# Fitting a nanobody to the ribonuclease VapC

A surface that mixes charged and oily groups poses a double problem. A binder must cover the nonpolar patches while replacing the water it strips from the charges beside them. The site studied here, on ribonuclease VapC from the Terrabacteria group, is such a surface, with arginines, carboxylates and histidines lying among hydrophobic side chains.

Target sequence: MSKVLVDTSVVNRFSNDLVGIELEDAIEAGDVAVCAPVIYEVCVSARSAEHLAHLRRRFGALPQVRIHQATFDRALEVQEVLADRGQHRAVSLADLLIAAAAEAAGVPVVHYDADFDLIASVTGQDTAWVVPRGLID

Starting nanobody: QVQLVESGGGLVQSGDSLRLSCTASGRLSSLSSAGWYRQAPGKRRELVADIITPWLIFYADSVKGRFTISRDNTKDTVYLQMNSLKPEDTAVYYCNALNFETREEYWGKGTQVTVSS

This is the structural model for those sequences.
């Protein structure tokens, strides 16, 4: 069973040595999972169809947290609570789905995106900055 | 604005090696991926190699086993080691880098590699 679900904001920063060092052992151990929204967002930046196929193969080999209709339903519930606070425009669909998938799987979201702090204020779920906020900005 | 400057191109004979360098004016570590394209006369520009981390490297089939890409964030430089060069590798080689969050793309001006038979 994987121990964490990584957000796209971490994947976008794999090239930073501090992030890569933090995750290398966990990836090798099979403790780092992804989900379809993360894979989609990473693949948007592919340079060609051949490169996209390569990215799909590499990330597809990681443990997967599945997305279901229940994941979307939960994301909508969180959006409603955020709207009561006037904050529903602060988070993306992808962030809500990633958080909902991690919540359902009982694993923390590892991220570099303050939006997960906001989502966790609604759900109480475990989230973690991959390295201290501000360190690699 | 990030600027990319290539160096290391030149004229070599078939079977020779060259190492291309691409130095970024800003911090390379803030750019999610870096890579090399090439364009031969009369042909489309093609992706040769891309690197995010050593775990996530891409090579075009035509160069696998002969070319090695690496990046050194402490020197803000990406390298392309080109071994066993063939006349078919003759092209202008361009460095490229991407920021995945902003989707901003940066290009160098290119460096000529010519491989004689």
């Amino acid at each position: 069973m994987s121990k964490v679900l990584v957000d796209t904001s971490v994947v976008n920063r794999f090239s930073n040595d501090l992030v890569g060092i933090e995750l290398e052992d966990a990836i090798e151990a099979g403790d780092v999972a992804v989900c379809a929204p993360v894979i989609y967002e990473v693949c948007v930046s592919a340079r060609s169809a051949e490169h996209l196929a390569h990215l799909r193969r590499r990330f597809g080999a990681l443990p997967q947290v599945r997305i279901h209709q229940a994941t979307f339903d939960r994301a909508l519930e969180v959006q409603e609570v955020l709207a009561d606070r006037g904050q529903h425009r602060a988070v993306s669909l992808a962030d809500l789905l990633i958080a909902a998938a991690a919540e359902a799987a009982g694993v923390p979201v590892v991220h570099y995106d303050a939006d997960f702090d906001l989502i966790a204020s609604v759900t109480g779920q475990d989230t973690a900055w991959v390295v201290p906020r501000g360190l690699i900005d | 604005q990030v600027q990319l400057v290539e160096s290391g191109g030149g004229l070599v004979q078939s079977g020779d090696s060259l190492r291309l360098s691409c130095t970024a004016s800003g911090r390379l570590s803030s750019l999610s991926s870096a890579g090399w394209y090439r364009q031969a006369p009369g042909k489309r520009r093609e992706l040769v190699a891309d690197i995010i981390t050593p775990w996530l490297i891409f090579y075009a089939d035509s160069v696998k086993g002969r070319f090695t890409i690496s990046r050194d964030n402490t020197k803000d430089t990406v390298y392309l080691q080109m071994n066993s060069l063939k006349p078919e590798d003759t092209a202008v080689y361009y460095c490229n880098a991407l920021n995945f969050e902003t989707r901003e793309e940066y290009w160098g001006k290119g460096t000529q590699v010519t491989v004689s038979s």

Numbering runs sequentially along each chain and follows no antibody scheme. All structures and outcomes here are computational predictions, untested by experiment.

At the start, the nanobody's CDR1 hydrogen-bonds to target N12 and S15, while CDR2 covers target F14 and the helical residues from E50 to F59. Several binder side chains surround target R47, and CDR3 reaches target R13. Each trial mutates the working design, the best so far, and is compared with it.

## Trial 1: S32→G + S33→K + G35→Q

These CDR1 mutations are predicted to destabilize the complex greatly. Binder S32 hydrogen-bonds to the backbone of target N12, S33 hydrogen-bonds to target R47, and G35 grazes that arginine. The variant has no reliable pose. Losing both hydroxyls, bringing lysine near a positive charge and crowding position 35 are all plausible causes, which this trial cannot separate.

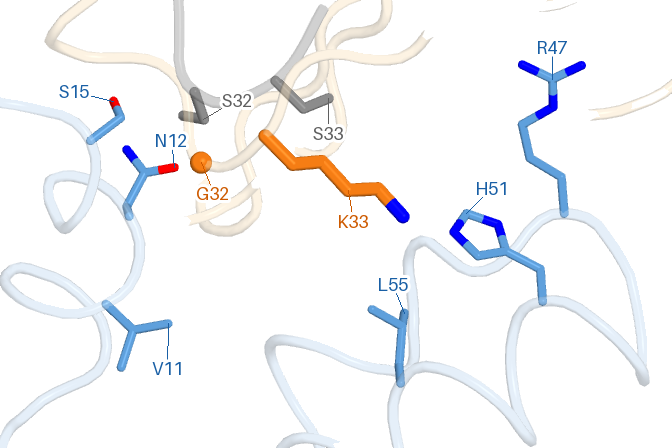
Binder S32→G and S33→K near target N12, S15 and R47, with old side chains gray, new ones orange and target residues blue. Throughout, dashed lines are the polar contacts of just the one model drawn; some don't hold up in repeat predictions, and the text doesn't count them.

## Trial 2: F58→Y

Predicted binding is stronger, and the variant becomes the working design. In CDR2, tyrosine lies against target E50, H51 and H54, just as phenylalanine does. The contacts do not explain the gain, though a ring bearing a hydroxyl may suit such polar neighbors.

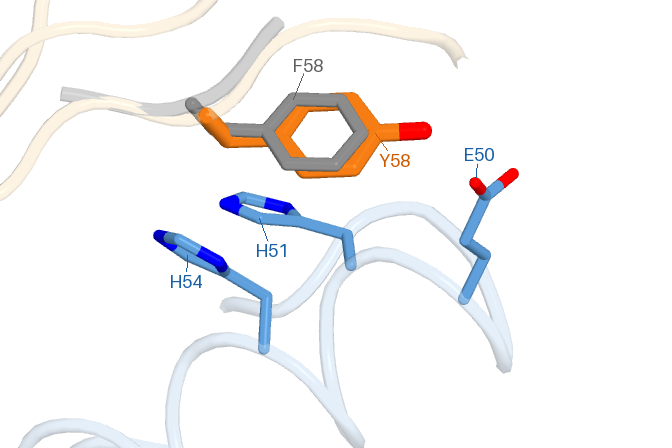
Binder F58→Y beside target E50, H51 and H54.

## Trial 3: R103→S

This CDR3 mutation is predicted to weaken binding sharply. The arginine only brushes target V44, and serine gains a backbone hydrogen bond to target R47. Other contacts rearrange: binder I52 and F100 reach target F59 and V42, respectively, but binder L47 leaves target R47, binder D50 stops packing against target H51, and binder W55 loses its backbone bond to target R58. The arginine may therefore support the interface indirectly.

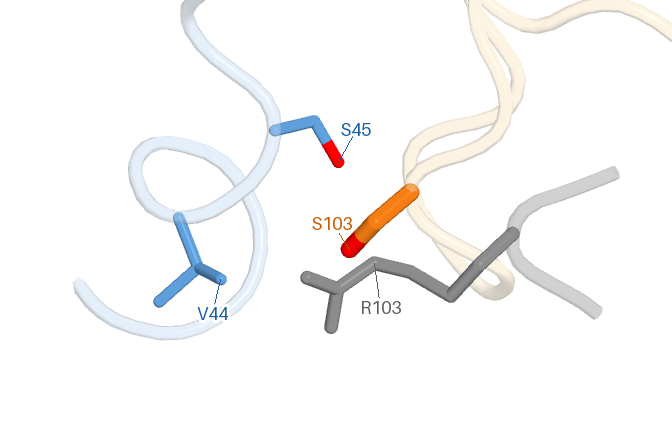
Binder R103→S near target V44 and S45.

## Trial 4: Y58→R

Arginine here is predicted to be very harmful. The tyrosine ring covers target E50, H51 and H54, whereas the variant cannot be placed with confidence. Although arginine could in principle pair with the glutamate, a flexible chain is probably a poor substitute for a flat ring.

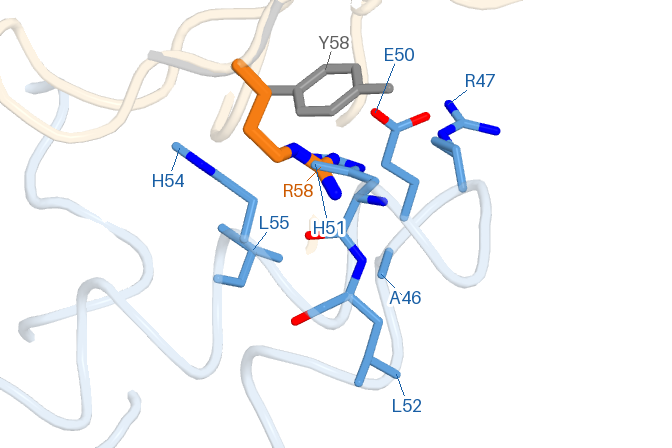
Binder Y58→R, laid onto the earlier pose, near target R47, E50, H51 and H54.

## Trial 5: E105→A

Predicted binding is much weaker. In the working design this CDR3 glutamate forms a salt bridge with target R47, which alanine can only rest against. The pose shifts, producing the same gains and packing losses as in trial 3, and binder I57 loses its backbone bond to target H54. Removing a countercharge from the arginine plausibly unsettles the wider interface.

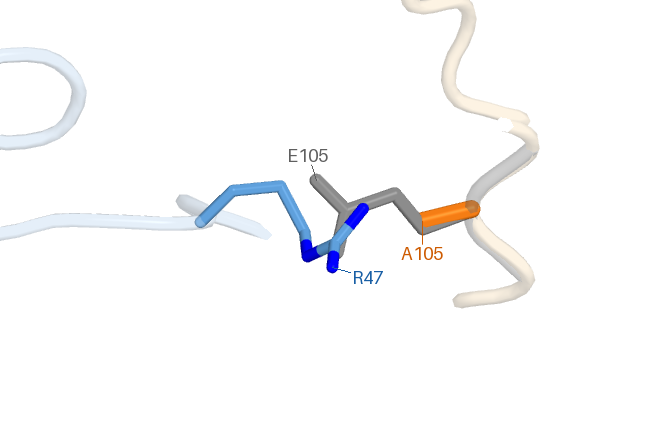
Binder E105→A beside target R47, with the old binder laid onto the new pose.

## Trial 6: I52→T + Y58→T + F100→V

Together these mutations are predicted to impair binding severely. Binder I52 sits against target F14, Y58 against target E50, H51 and H54, and F100, in CDR3, against target N12 and S45. No dependable pose remains. Each replacement offers less nonpolar surface, but none can be singled out here.

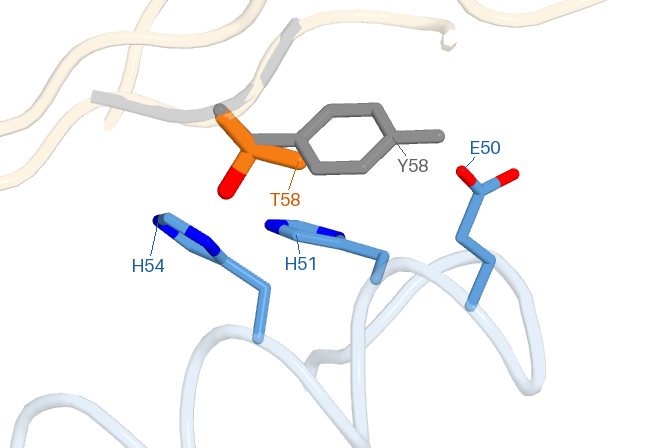
Binder Y58→T, laid onto the earlier pose, beside target E50, H51 and H54.

## Trial 7: I52→F

This CDR2 mutation is predicted to destabilize the complex substantially. Phenylalanine keeps the contact with target F14 and also reaches target V11. Extra contact evidently need not mean a better fit, and the ring may be too bulky for this space.

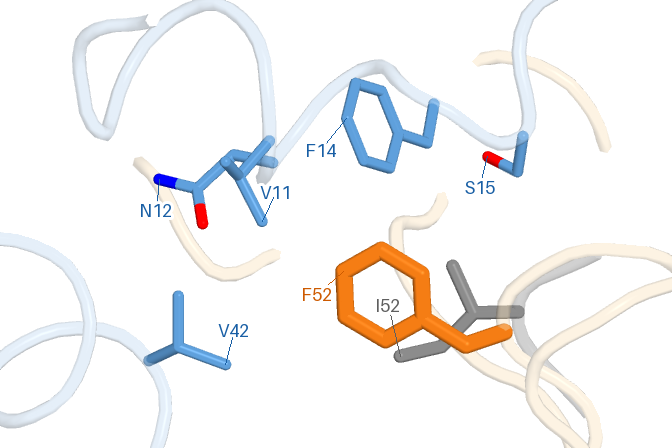
Binder I52→F near target V11, F14 and S15.

## Trial 8: L31→G

Predicted binding is far weaker. Binder L31, in CDR1, makes a backbone hydrogen bond to target S15, and the variant has no credible pose. Glycine has the same bonding groups in its backbone, so the cause may be a looser loop that no longer presents them properly.

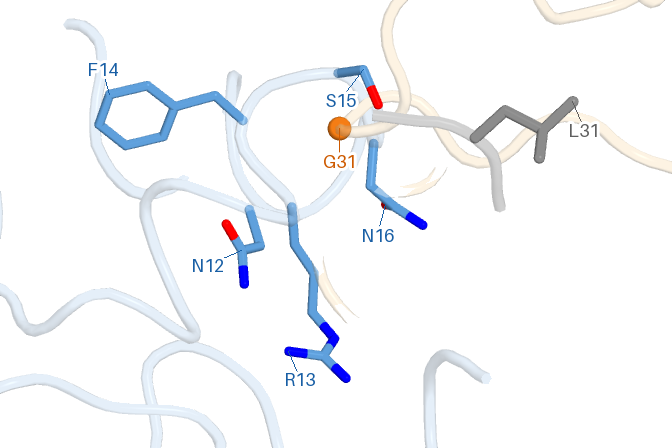
Binder L31→G, laid onto the earlier pose, beside target N12 through N16.

## Trial 9: Y58→T

On its own, this mutation is predicted to weaken binding greatly. The ring against target E50, H51 and H54 is gone, and the model finds no convincing pose. Threonine keeps a hydroxyl but probably lacks the reach and breadth required. This change alone could account for trial 6, leaving the other two mutations there unjudged.

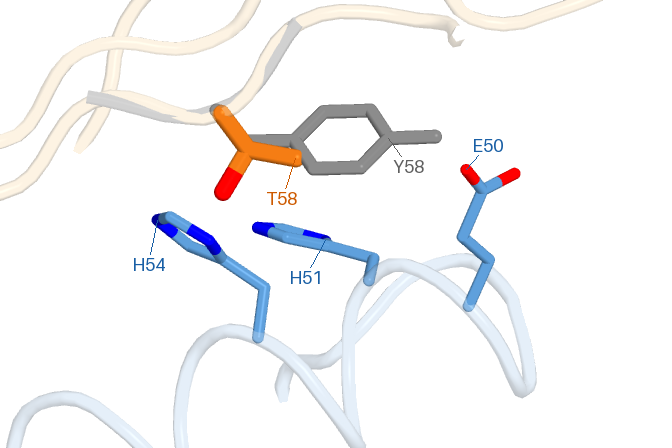
Binder Y58→T, laid onto the earlier pose, facing target E50, H51 and H54.

## Trial 10: I52→V

Valine is predicted to strengthen binding greatly, and it joins Y58 in the working design. It still touches target F14, so the gains appear elsewhere: binder S29 forms a backbone hydrogen bond to target S15, and binder W55 packs against target R58 and F59. Given the result with phenylalanine, a smaller side chain seems to let the surrounding loops settle closer.

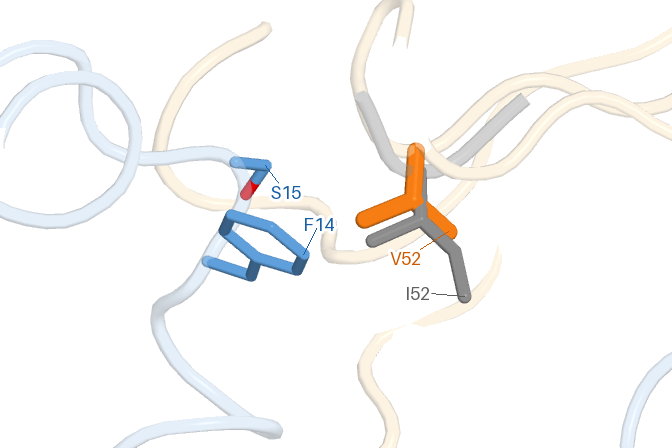
Binder I52→V beside target F14 and S15.

## Trial 11: S29→I

This CDR1 mutation is predicted to be highly harmful. Serine makes the newly gained backbone bond to target S15, and with isoleucine the pose becomes uncertain. A larger side chain may interfere with the loop shape that this bond requires.

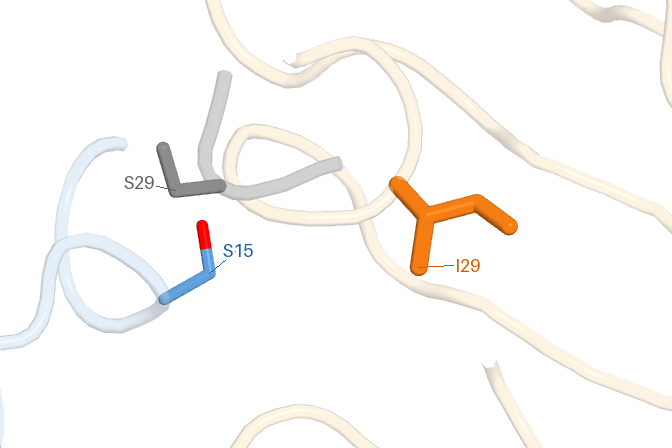
Binder S29→I, laid onto the earlier pose, near target S15.

## Trial 12: L31→H + L56→F + E101→L

Predicted binding is much weaker with this combination. Binder L31 bonds through its backbone to target S15, L56 in CDR2 nestles against target L55, R58 and F59, and E101 in CDR3 forms a salt bridge with target R13. The variant has no trustworthy pose. Leucine cannot keep that salt bridge, but either new ring could also contribute to the loss.

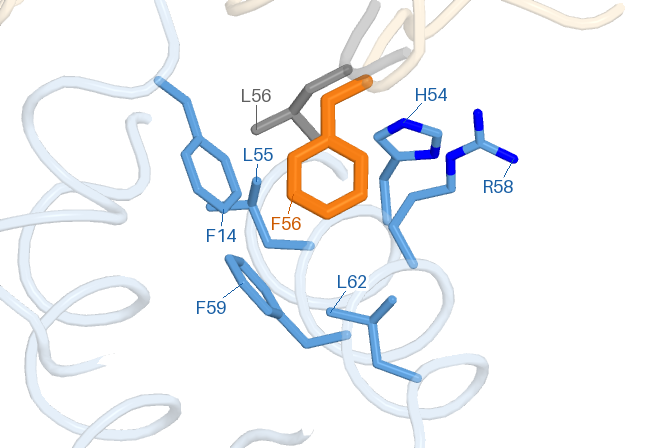
Binder L56→F near target L55, R58 and F59.

## Trial 13: V52→I + T53→S + E101→D

The set is predicted to impair binding. Binder positions 52 and 53 both stay against target F14, and S53 adds a hydrogen bond to target E24. Binder D101 keeps the salt bridge with target R13 and hydrogen-bonds to target N12. These contacts do not explain the decline. Undoing the valine of trial 10 is a likely cause, though it is not isolated here.

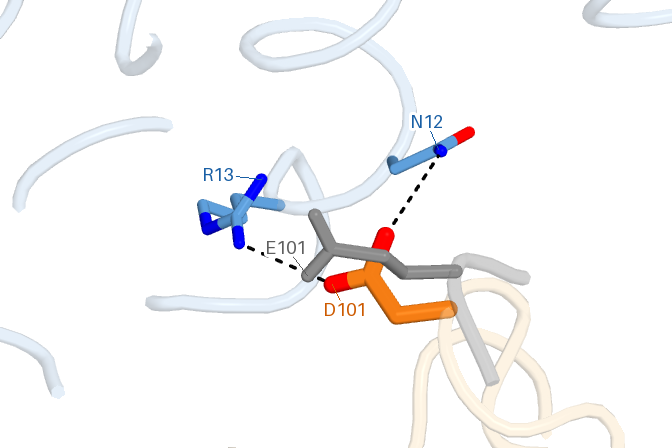
Binder E101→D beside target N12 and R13.

## Trial 14: L31→F + T53→S + P54→S

These mutations are predicted to stabilize the complex, and all three enter the working design. Binder F31 preserves the backbone bond to target S15. In CDR2, S53 stays against target F14 and adds a hydrogen bond to target E24. Binder P54 has no lasting target contact, whereas S54 bonds to E24 through both backbone and side chain.

Unlike proline, serine has a backbone NH and a hydroxyl to offer a carboxylate. That is a reasonable explanation, but the credit belongs to the combination.

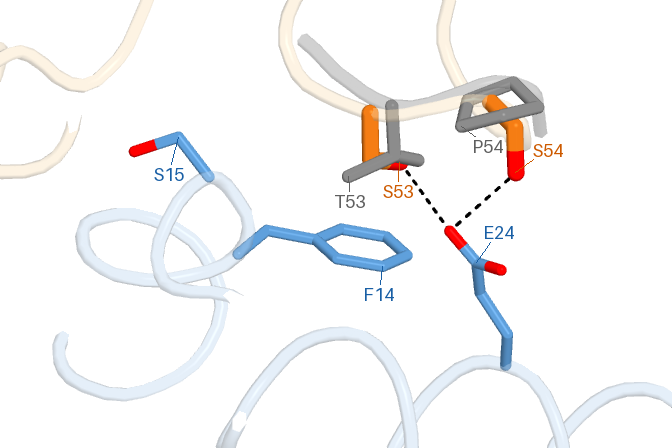
Binder T53→S and P54→S near target F14, S15 and E24.

## Trial 15: R103→N

Asparagine is predicted to weaken binding. In the current working design, binder R103 hydrogen-bonds to target S45, while N103 makes no persistent contact with the target. As with serine in trial 3, a shorter, neutral side chain seems unable to replace arginine's reach or charge.

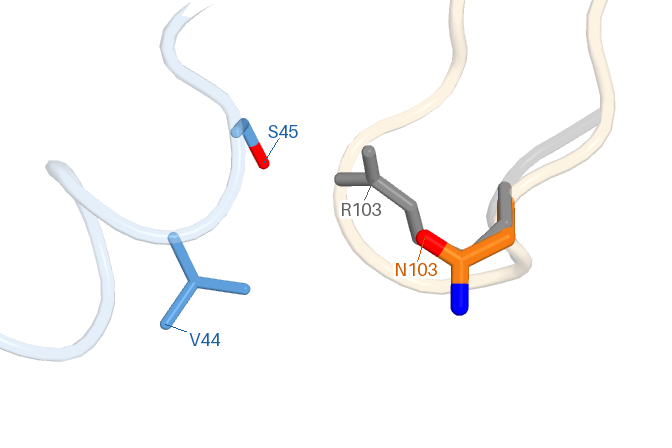
Binder R103→N near target V44 and S45.

## Trial 16: S29→N + S33→R + L98→I

Predicted binding is weaker. Binder N29 touches target N16 in place of the backbone bond to S15. Binder R33 bonds to the backbone of target S45, but replaces a hydrogen bond to target R47 with close contact between like charges. In CDR3, L98 skims target S45 and R47, and I98 skims only the latter.

Binder V52 gains contact with target S15, but binder Y37 and L47 lose their packing against target R47, and binder D50 loses its salt bridge to it. Repulsion from R33 is a plausible cause, although three mutations act together.

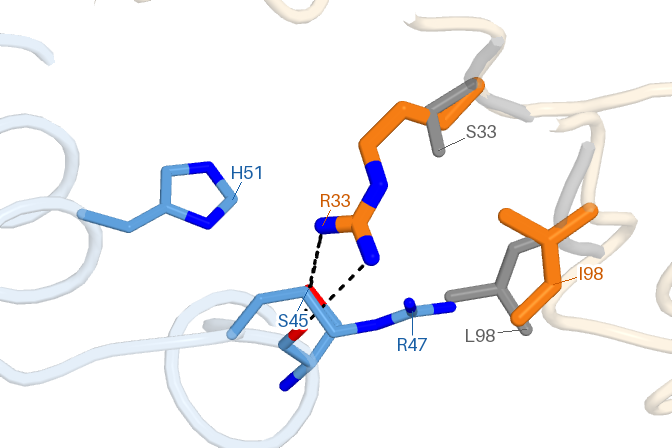
Binder S33→R and L98→I near target S45, R47 and H51.

## Trial 17: Y58→T

In this newer background, threonine is again predicted to destabilize the complex greatly. Binder Y58 now hydrogen-bonds to target E50 as well as covering E50, H51 and H54. Without it no reliable pose emerges, suggesting that the intervening gains cannot compensate for the ring.

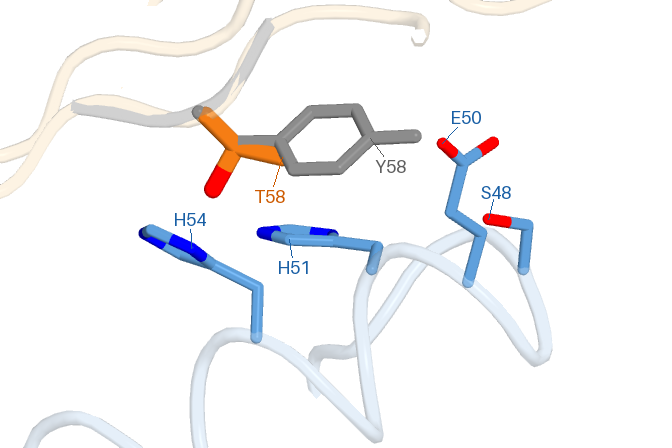
Binder Y58→T, laid onto the earlier pose, near target S48, E50, H51 and H54.

## What the target wants from a binder

The best design comes from trial 14 and carries L31→F + I52→V + T53→S + P54→S + F58→Y. Its interface is modelled with confidence, and its predicted binding is far stronger than that of the starting nanobody.

Final nanobody: QVQLVESGGGLVQSGDSLRLSCTASGRLSSFSSAGWYRQAPGKRRELVADIVSSWLIYYADSVKGRFTISRDNTKDTVYLQMNSLKPEDTAVYYCNALNFETREEYWGKGTQVTVSS

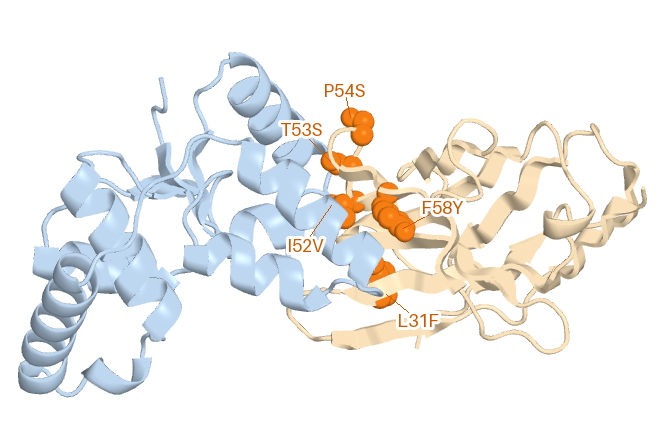
The final complex, with the target pale blue, the binder pale orange and side chains that differ from the start shown as orange spheres.

The predictions favor an aromatic ring at binder position 58, preferably tyrosine, against target E50, H51 and H54. Beside target F14 they favor a small hydrophobic residue at binder position 52, with valine ahead of isoleucine and phenylalanine. Binder W55 and L56 cover the nonpolar patch around target F59, though neither was varied alone. Serines at binder positions 53 and 54 supply hydrogen bonds to target E24, with support coming from a combined change.

Around target R47, the modelled interface favors acidic and polar partners, including binder S33, Y37, D50 and N96. Binder E105 also appears worth keeping, although its salt bridge is not among the final contacts. Binder E101 pairs with target R13, and arginine is preferred at binder position 103, near target S45. In CDR1, S29 and a large hydrophobic residue at position 31 accompany the backbone bonds to target S15.

The predictions argue against losing the ring at binder position 58, enlarging positions 29 or 52, placing glycine at 31 or shortening R103. More tentatively, since it was tried only in combinations, they also disfavor a positive charge at binder position 33, next to target R47.